# Reading an antibody interface on a phage protein

A loop glutamine was the most distinctive residue of this site, on a phage protein from unclassified Caudoviricetes. Both chains of the starting antibody Fv converged on it. All structures and binding effects here came from calculation, not experiment.

Target: MELKTEIIHTDDICMIVRSGDINTYLVMDQYQNELGTVKFQNGSPVNGVTGMTLEAMIATCIYRLDALNQGQFKCDHNDIALDGLKSALYALNNRAQDRKERGVYDTENA

Starting Fv: VH: QVQLLESGAELARPGASVKLSCKASGYTFTDGGYQWVRQRPGQGLEWIGAIEAKSGKTRYSQKFKGKATLTADTSSSTASMQLSSLASEDSAVYYCARVFKPDNYWGQGTSVTVSS VL: DIQMTQSPSSLSASLGGKVTITCKANQDISNRIAWYQHKPGKGPRLLIYYADLLHSGISSRFSGSGSGRDYSFSISNLEPEDAATYYCLQFVKEPYTFGGGTKLEIK

Predicted starting complex, target first:
């Protein structure tokens, strides 16, 4: 089902615009110039790989935040954020494992 | 309330230069990107270029490189466009706009007439 | 440069009616299209951007749709204030370019 366009996030650097579905996101700067695109996998990868997983995005965030937390930007807020991200990745990995045990992994079946 | 007030009408001779101003109020000037567009008599709208107020970074349509120079002055909250080497085809109404996140606001336009 | 072919160039419609204007790009613009209203003596007013996203403070009588290269803009329940010239604009690739415009008259 096609969804109407929505600005889903704004901050001091960027604006995230989603149009069409929940898989493609435009990353725009404050002046609406394109900085990049985030694409999530659309449907089963047996029909072709089209984007990344939620797990991969979270893993990327963990790596980057951990790197920042090794230097002058180290703080308790970063520690809390890292714990949250790691907990989220753990939950998604468990969901993937549950789906494998039920034989529905890599399908569009719940 | 965000307002963009453009400078008054300009009458110029061929070969001269004019500087159009776009004064911003009701928001933080340096947050915005400022775009310039023109409309020649009986014609549609044309994009000229843009400037990021904070960095001073500019981008221009190739057609207007050498013709238009965009600047931003933080102390006066003013974006400006200088048009050089004026010719009759530069006679137009010139508009500025502020772009910031989802917001897009326009000035009322400045008429430039080039006549001998 | 990306060409935006806008049609019709003019149209006339009755109060309370509905009109639709189209823009076709000569390449995929991935919904980076905006629709502006322009009245003489005033600055352009942004109505719709990202193909179907209503700008803040704009009536839901205005709507947009489309994808790829083909986009549409509609005004429902026409009011006298809707008499204006309407332009599409692509903002995917510089120089940003406008369609030729559509002059709407309300009879």
């Amino acid at each position: 089902m096609e969804l109407k366009t929505e600005i889903i996030h704004t901050d001091d650097i960027c604006m995230i615009v989603r149009s069409g579905d929940i898989n493609t996101y435009l990353v725009m700067d404050q002046y609406q110039n394109e900085l990049g695109t985030v694409k999530f996998q659309n449907g089963s990868p047996v029909n072709g790989v089209t984007g990344m997983t939620l797990e991969a995005m979270i893993a990327t965030c963990i790596y980057r935040l951990d790197a920042l937390n090794q230097g002058q930007f180290k703080c308790d807020h970063n520690d809390i954020a890292l714990d949250g991200l790691k907990s989220a990745l753990y939950a998604l990995n468990n969901r993937a494992q549950d789906r494998k045990e039920r034989g529905v992994y890599d399908t569009e079946n719940a | 309330q965000v307002q963009l007030l453009e400078s008054g009408a300009e009458l110029a001779r061929p070969g001269a230069s004019v500087k159009l101003s776009c004064k911003a109020s009701g928001y933080t000037f340096t947050d915005g990107g400022y775009q310039w567009v023109r409309q020649r008599p009986g014609q549609g709208l044309e994009w000229i270029g843009a400037i990021e107020a904070k960095s001073g970074k500019t981008r221009y349509s190739q057609k207007f490189k050498g013709k238009a120079t965009l600047t931003a002055d933080t102390s006066s909250s003013t974006a400006s466009m200088q048009l050089s080497s004026l010719a009759s085809e530069d006679s137009a109404v010139y508009y500025c706009a502020r772009v910031f996140k989802p917001d897009n606001y326009w000035g009322q336009g400045t008429s430039v007439t080039v006549s001998s | 440069d990306i060409q935006m072919t806008q049609s019709p160039s003019s149209l006339s419609a009755s109060l309370g009616g509905k009109v639709t204007i189209t823009c076709k790009a000569n390449q995929d613009i991935s919904n980076r299209i905006a629709w502006y209203q322009h009245k003489p003596g005033k600055g352009p007013r942004l109505l719709i951007y990202y193909a179907d996203l209503l700008h803040s403070g704009i009536s839901s009588r205005f709507s947009g749709s489309g994808s790829g290269r083909d986009y549409s803009f509609s005004i429902s329940n026409l009011e006298p204030e809707d008499a204006a010239t309407y332009y599409c604009l692509q903002f995917v690739k510089e120089p940003y370019t406008f369609g030729g415009g559509t002059k709407l008259e309300i009879k």

Numbering runs sequentially along each chain, not by an antibody scheme. The glutamine, target Q32, lay in a loop spanning D29 to E34, beside strands carrying I7, M15, V17 and L26. Each design was built from the best so far, the incumbent, and compared with it.

## Heavy V99->L and light R32->H

Heavy V99, in CDR-H3, rested against target Y31 and Q32, while light R32, in CDR-L1, formed a salt bridge with target E34. Together the replacements were predicted to diminish binding sharply. No reliable pose emerged. Histidine is shorter and mostly uncharged, so the bridge may have been lost.

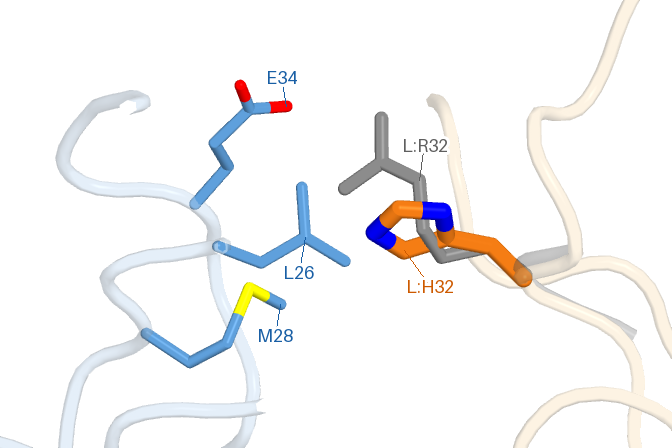
Light R32->H overlaid on the incumbent's pose near target L26, M28 and E34, with the old side chain gray, the new orange and the target blue. These views use one predicted model apiece and draw its polar contacts as dashes; the discussion ignores those that don't recur across predictions.

## Light Y49->L and light F91->Y

Light Y49, a framework residue, lay against target Q32, which light F91 in CDR-L3 only grazed. Predicted binding fell steeply, and the placement became uncertain. Both replacements altered the surroundings of Q32, so either could have been responsible.

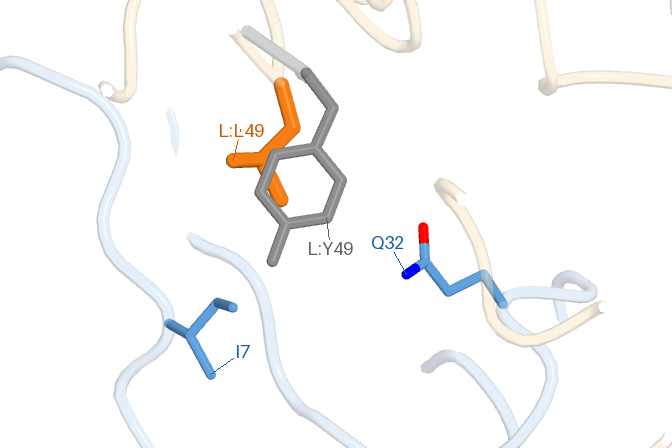
Light Y49->L overlaid on the incumbent's pose near target I7 and Q32.

## Heavy K101->R

Heavy K101, in CDR-H3, hydrogen-bonded to the backbone of target D11, and its own backbone bonded to target Q30 and Q32. Arginine was predicted to diminish binding greatly. It preserved the charge, but its broader tip may not have fitted the loop as it then stood. Without a dependable pose, that remained a guess.

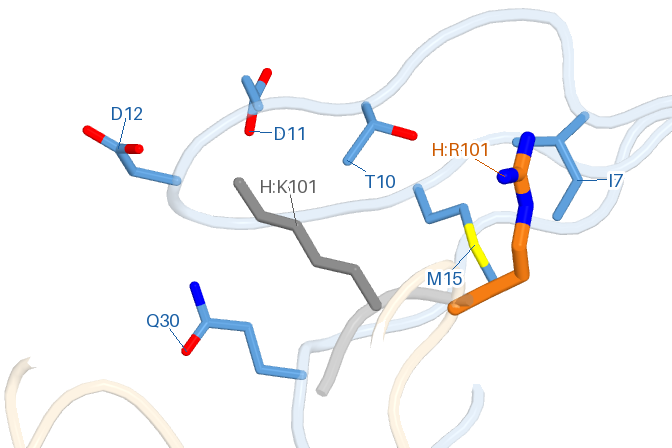
Heavy K101->R among target T10, D11, M15 and Q30.

## Heavy E52->K and light D52->A

Heavy E52, in CDR-H2, touched target Y31 and sat near the like charge of target D29. Light D52, in CDR-L2, hydrogen-bonded to target T5. The pair was predicted to diminish binding severely and gave no trustworthy pose. Alanine's inability to make those side-chain bonds may have outweighed any relief of repulsion.

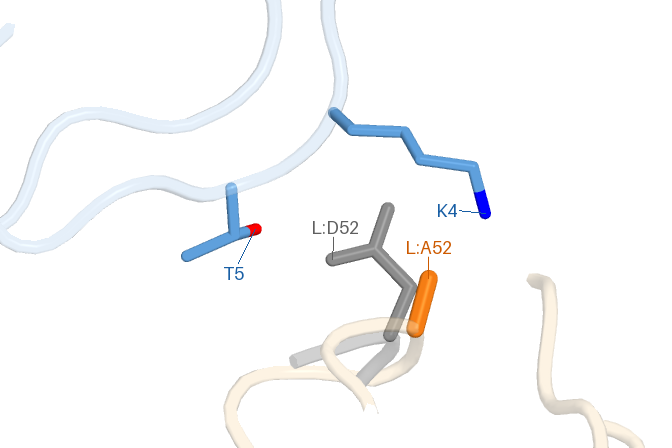
Light D52->A overlaid on the incumbent's pose beside target K4 and T5.

## Heavy F100->Y and light F91->Y

Heavy F100, in CDR-H3, leaned on target Q30, and light F91 skimmed target Q32. Adding a hydroxyl to each ring brought a large predicted loss of binding, with no settled pose. This was the second setback involving light Y91, which cast suspicion on it without isolating it.

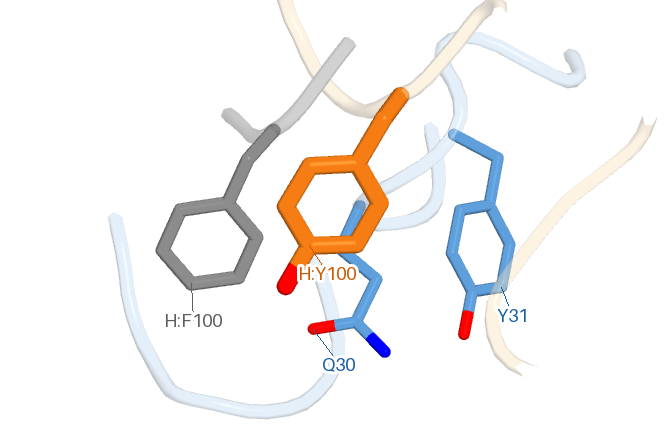
Heavy F100->Y beside target Q30 and Y31.

## Heavy V99->L

This design changed only the valine against target Y31 and Q32. Leucine was predicted to diminish binding, though less drastically than when paired with light H32. The pose was again unreliable. Valine branches next to the backbone and leucine farther out, so shape may have mattered.

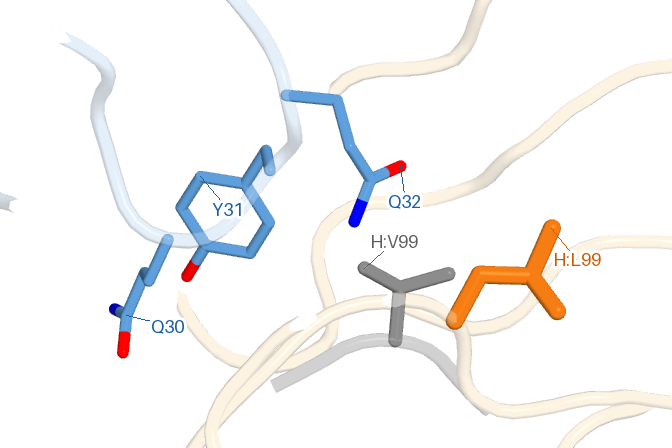
Heavy V99->L near target Q30, Y31 and Q32.

## Heavy R59->G and light Y50->K

Heavy R59, in CDR-H2, hydrogen-bonded to target N33. Light Y50, in CDR-L2, covered target M15, V17 and L26 and bonded to target Q32 and T5. Modelled binding dropped heavily, leaving no credible pose. Glycine removed a hydrogen-bonding side chain, and lysine probably suited the hydrophobic patch poorly.

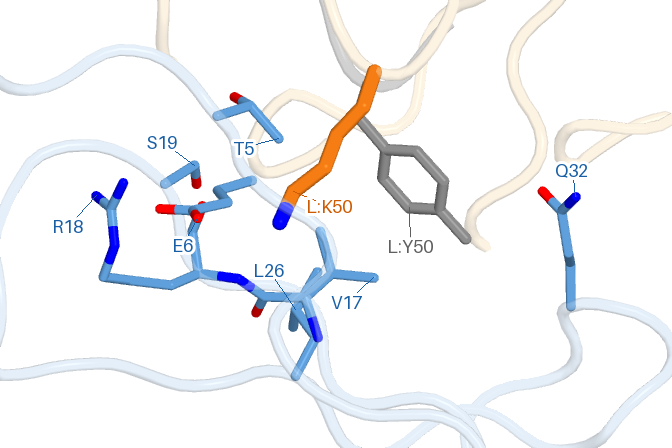
Light Y50->K overlaid on the incumbent's pose near target T5, V17, L26 and Q32.

## Light Y49->F

The tyrosine against target Q32 lost only its hydroxyl. That was predicted to diminish binding greatly, and no convincing pose formed. Leucine had also fared badly here, with a partner replacement, so the hydroxyl may have mattered, although the starting contacts did not show why.

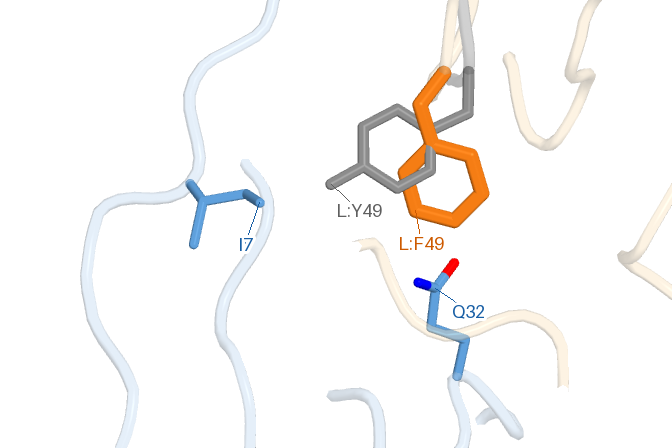
Light Y49->F overlaid on the incumbent's pose near target I7 and Q32.

## Heavy K54->L and heavy K101->R

Heavy K54, in CDR-H2, brushed target Y31, while heavy K101 bonded to target D11, Q30 and Q32. The computed result was much weaker binding, without a firm pose. Arginine alone had done similarly, so little could be learned about the leucine.

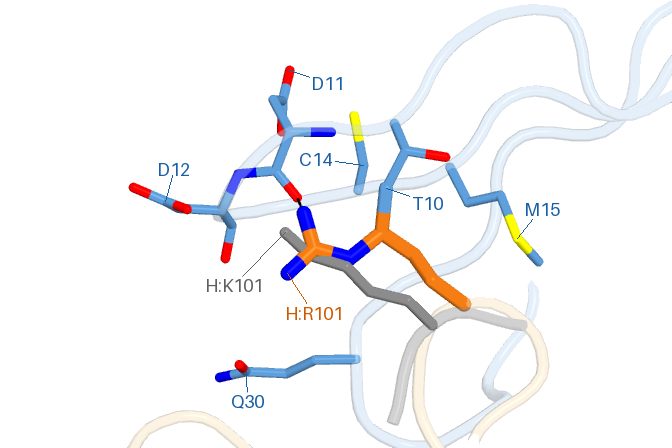
Heavy K101->R near target T10, D11, M15 and Q30.

## Light N31->Y

Light N31, in CDR-L1, hardly reached target S19. Tyrosine was predicted to boost binding, and this design became the incumbent. The ring lay across target S19 and G20, probably covering surface that asparagine was too small to use. Light R32 also gained packing against target L26 and E34, and heavy K101 against target T10.

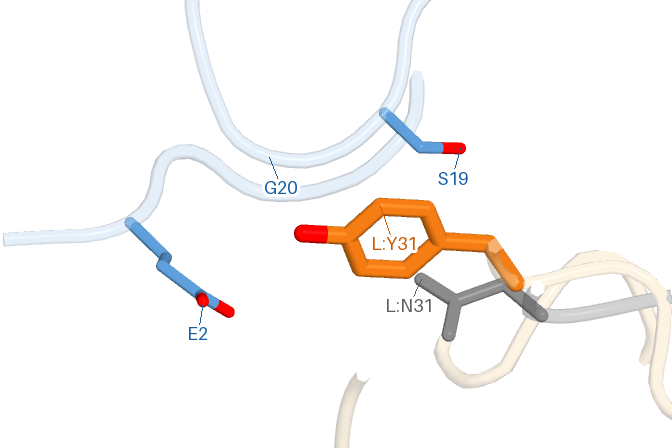
Light N31->Y beside target E2, S19 and G20.

## Heavy V99->I and heavy P102->I

Heavy V99 contacted target Y31 and Q32, and heavy P102, also in CDR-H3, lightly touched target I7, M15 and Q32. The pair was predicted to boost binding, and both were carried forward.

Heavy I99 kept only the Y31 contact, and heavy I102 remained marginal. The backbone of heavy D31 gained a hydrogen bond to target Y31, while light Y49 slipped off target Q32 and light Y50 off target M15. Unlike leucine, isoleucine retains valine's branching, and removing proline may have let the loop resettle. Neither replacement could be credited alone.

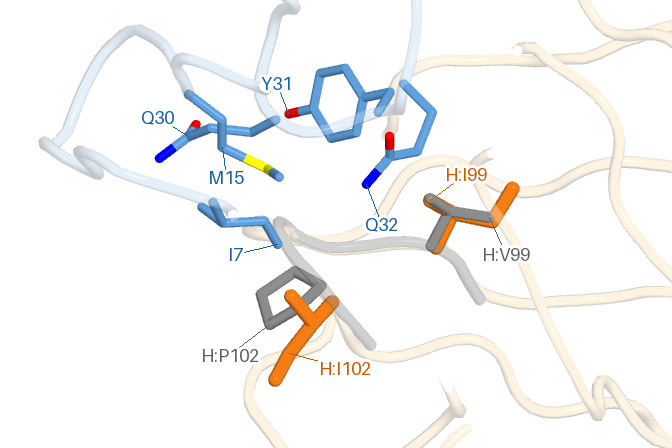
Heavy V99->I and P102->I near target I7, M15, Q30, Y31 and Q32.

## Light R32->M and light L53->Y

Light R32 lay along target L26 and M28 and paired with target E34. Light L53, in CDR-L2, touched target T5 and I7. A steep decline in binding was predicted, with no clear pose. Methionine, like histidine earlier, gave up arginine's charge, though the bulkier tyrosine may also have crowded the strand.

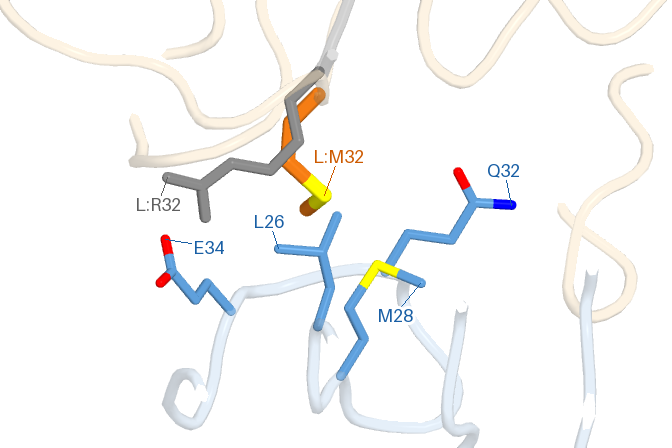
Light R32->M near target L26, M28, Q32 and E34.

## Heavy G33->A and heavy K101->R

Heavy G33, in CDR-H1, scarcely met target Y31. Heavy K101 now rested on target T10 and Q30 and retained its backbone bonds to Q30 and Q32. This combination was predicted to boost binding and took over as incumbent.

The new methyl sat against target Y31. Arginine reached target M15, restored the bond to the D11 backbone and added one to Q30. Heavy I102 settled against target I7, and light Y49 returned to target Q32. Since arginine had twice accompanied losses, its fit probably depended on the alanine, the replacements inherited since, or both.

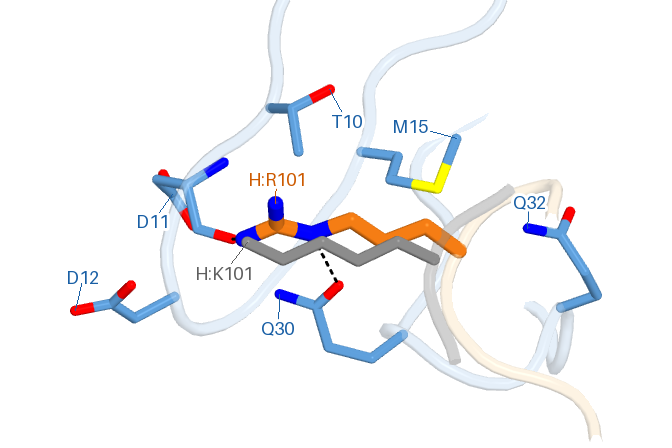
Heavy K101->R among target T10, D11, M15, Q30 and Q32.

## Heavy F100->Y and heavy N104->E

Heavy F100 lay against target Q30, whereas heavy N104, later in CDR-H3, had no lasting target contact. Predicted binding was essentially unchanged, and the incumbent stayed. Tyrosine kept the Q30 contact, and glutamate found no partner.

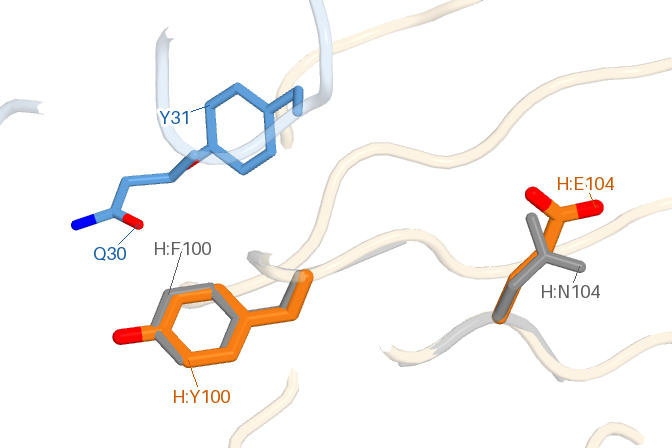
Heavy F100->Y and N104->E, with target Q30 and Y31.

## Heavy F100->Y

Here only the ring against target Q30 was replaced. It was predicted to leave binding about level, so it was not retained. The Q30 contact persisted, while light Y49 lost touch with target Q32. The hydroxyl apparently added nothing, and this tolerance pointed further at light Y91 in the earlier pairing, although the background had changed.

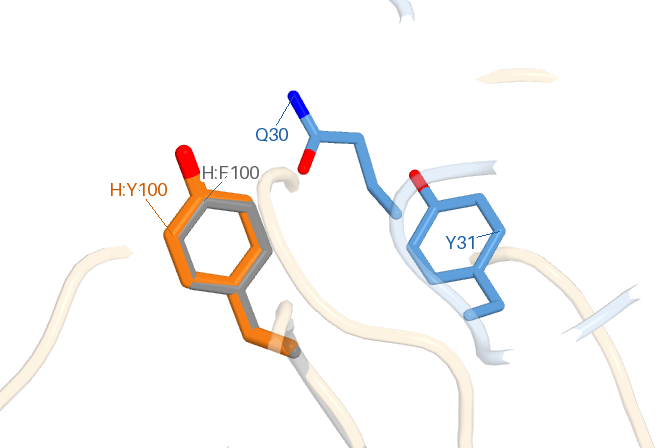
Heavy F100->Y next to target Q30 and Y31.

## What the predictions favored

The best design carried light N31->Y with heavy G33->A, V99->I, K101->R and P102->I. It was predicted to bind far better than the start, with moderate confidence in its interface.

Final Fv: VH: QVQLLESGAELARPGASVKLSCKASGYTFTDGAYQWVRQRPGQGLEWIGAIEAKSGKTRYSQKFKGKATLTADTSSSTASMQLSSLASEDSAVYYCARIFRIDNYWGQGTSVTVSS VL: DIQMTQSPSSLSASLGGKVTITCKANQDISYRIAWYQHKPGKGPRLLIYYADLLHSGISSRFSGSGSGRDYSFSISNLEPEDAATYYCLQFVKEPYTFGGGTKLEIK

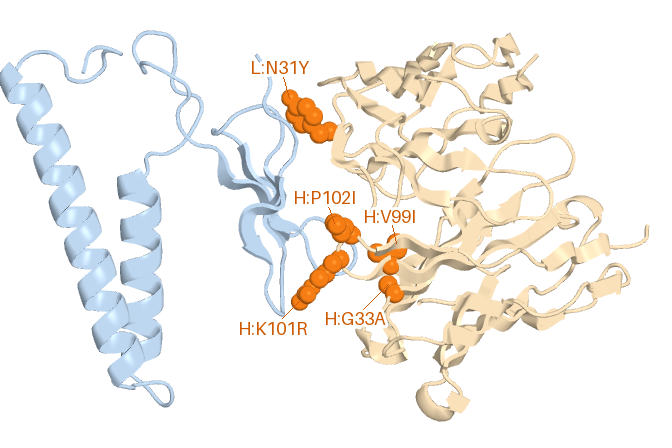
The final complex, target pale blue and binder pale orange, with side chains changed from the start as orange spheres.

The predictions favored a close grip on target Q30 to E34. Around target Y31, that meant alanine at heavy 33 and a β-branched side chain at heavy 99. Target Q30 accepted phenylalanine or tyrosine at heavy 100, and target Q32 was held by tyrosines at light 49 and 50. Heavy R59 and light Y96 bonded to target N33, and positively charged light R32 met target E34.

Beyond that loop, the models favored light Y31 over target S19 and G20, light D52 bonding to target T5, and hydrophobic heavy I102 and light L53 against target I7. Arginine at heavy 101 suited only the later surroundings.

The clearest things to avoid were leucine at heavy 99 and phenylalanine at light 49. Tyrosine at light 91 and replacements of light R32, Y50 or D52 also looked unfavorable, but were tested only in pairs.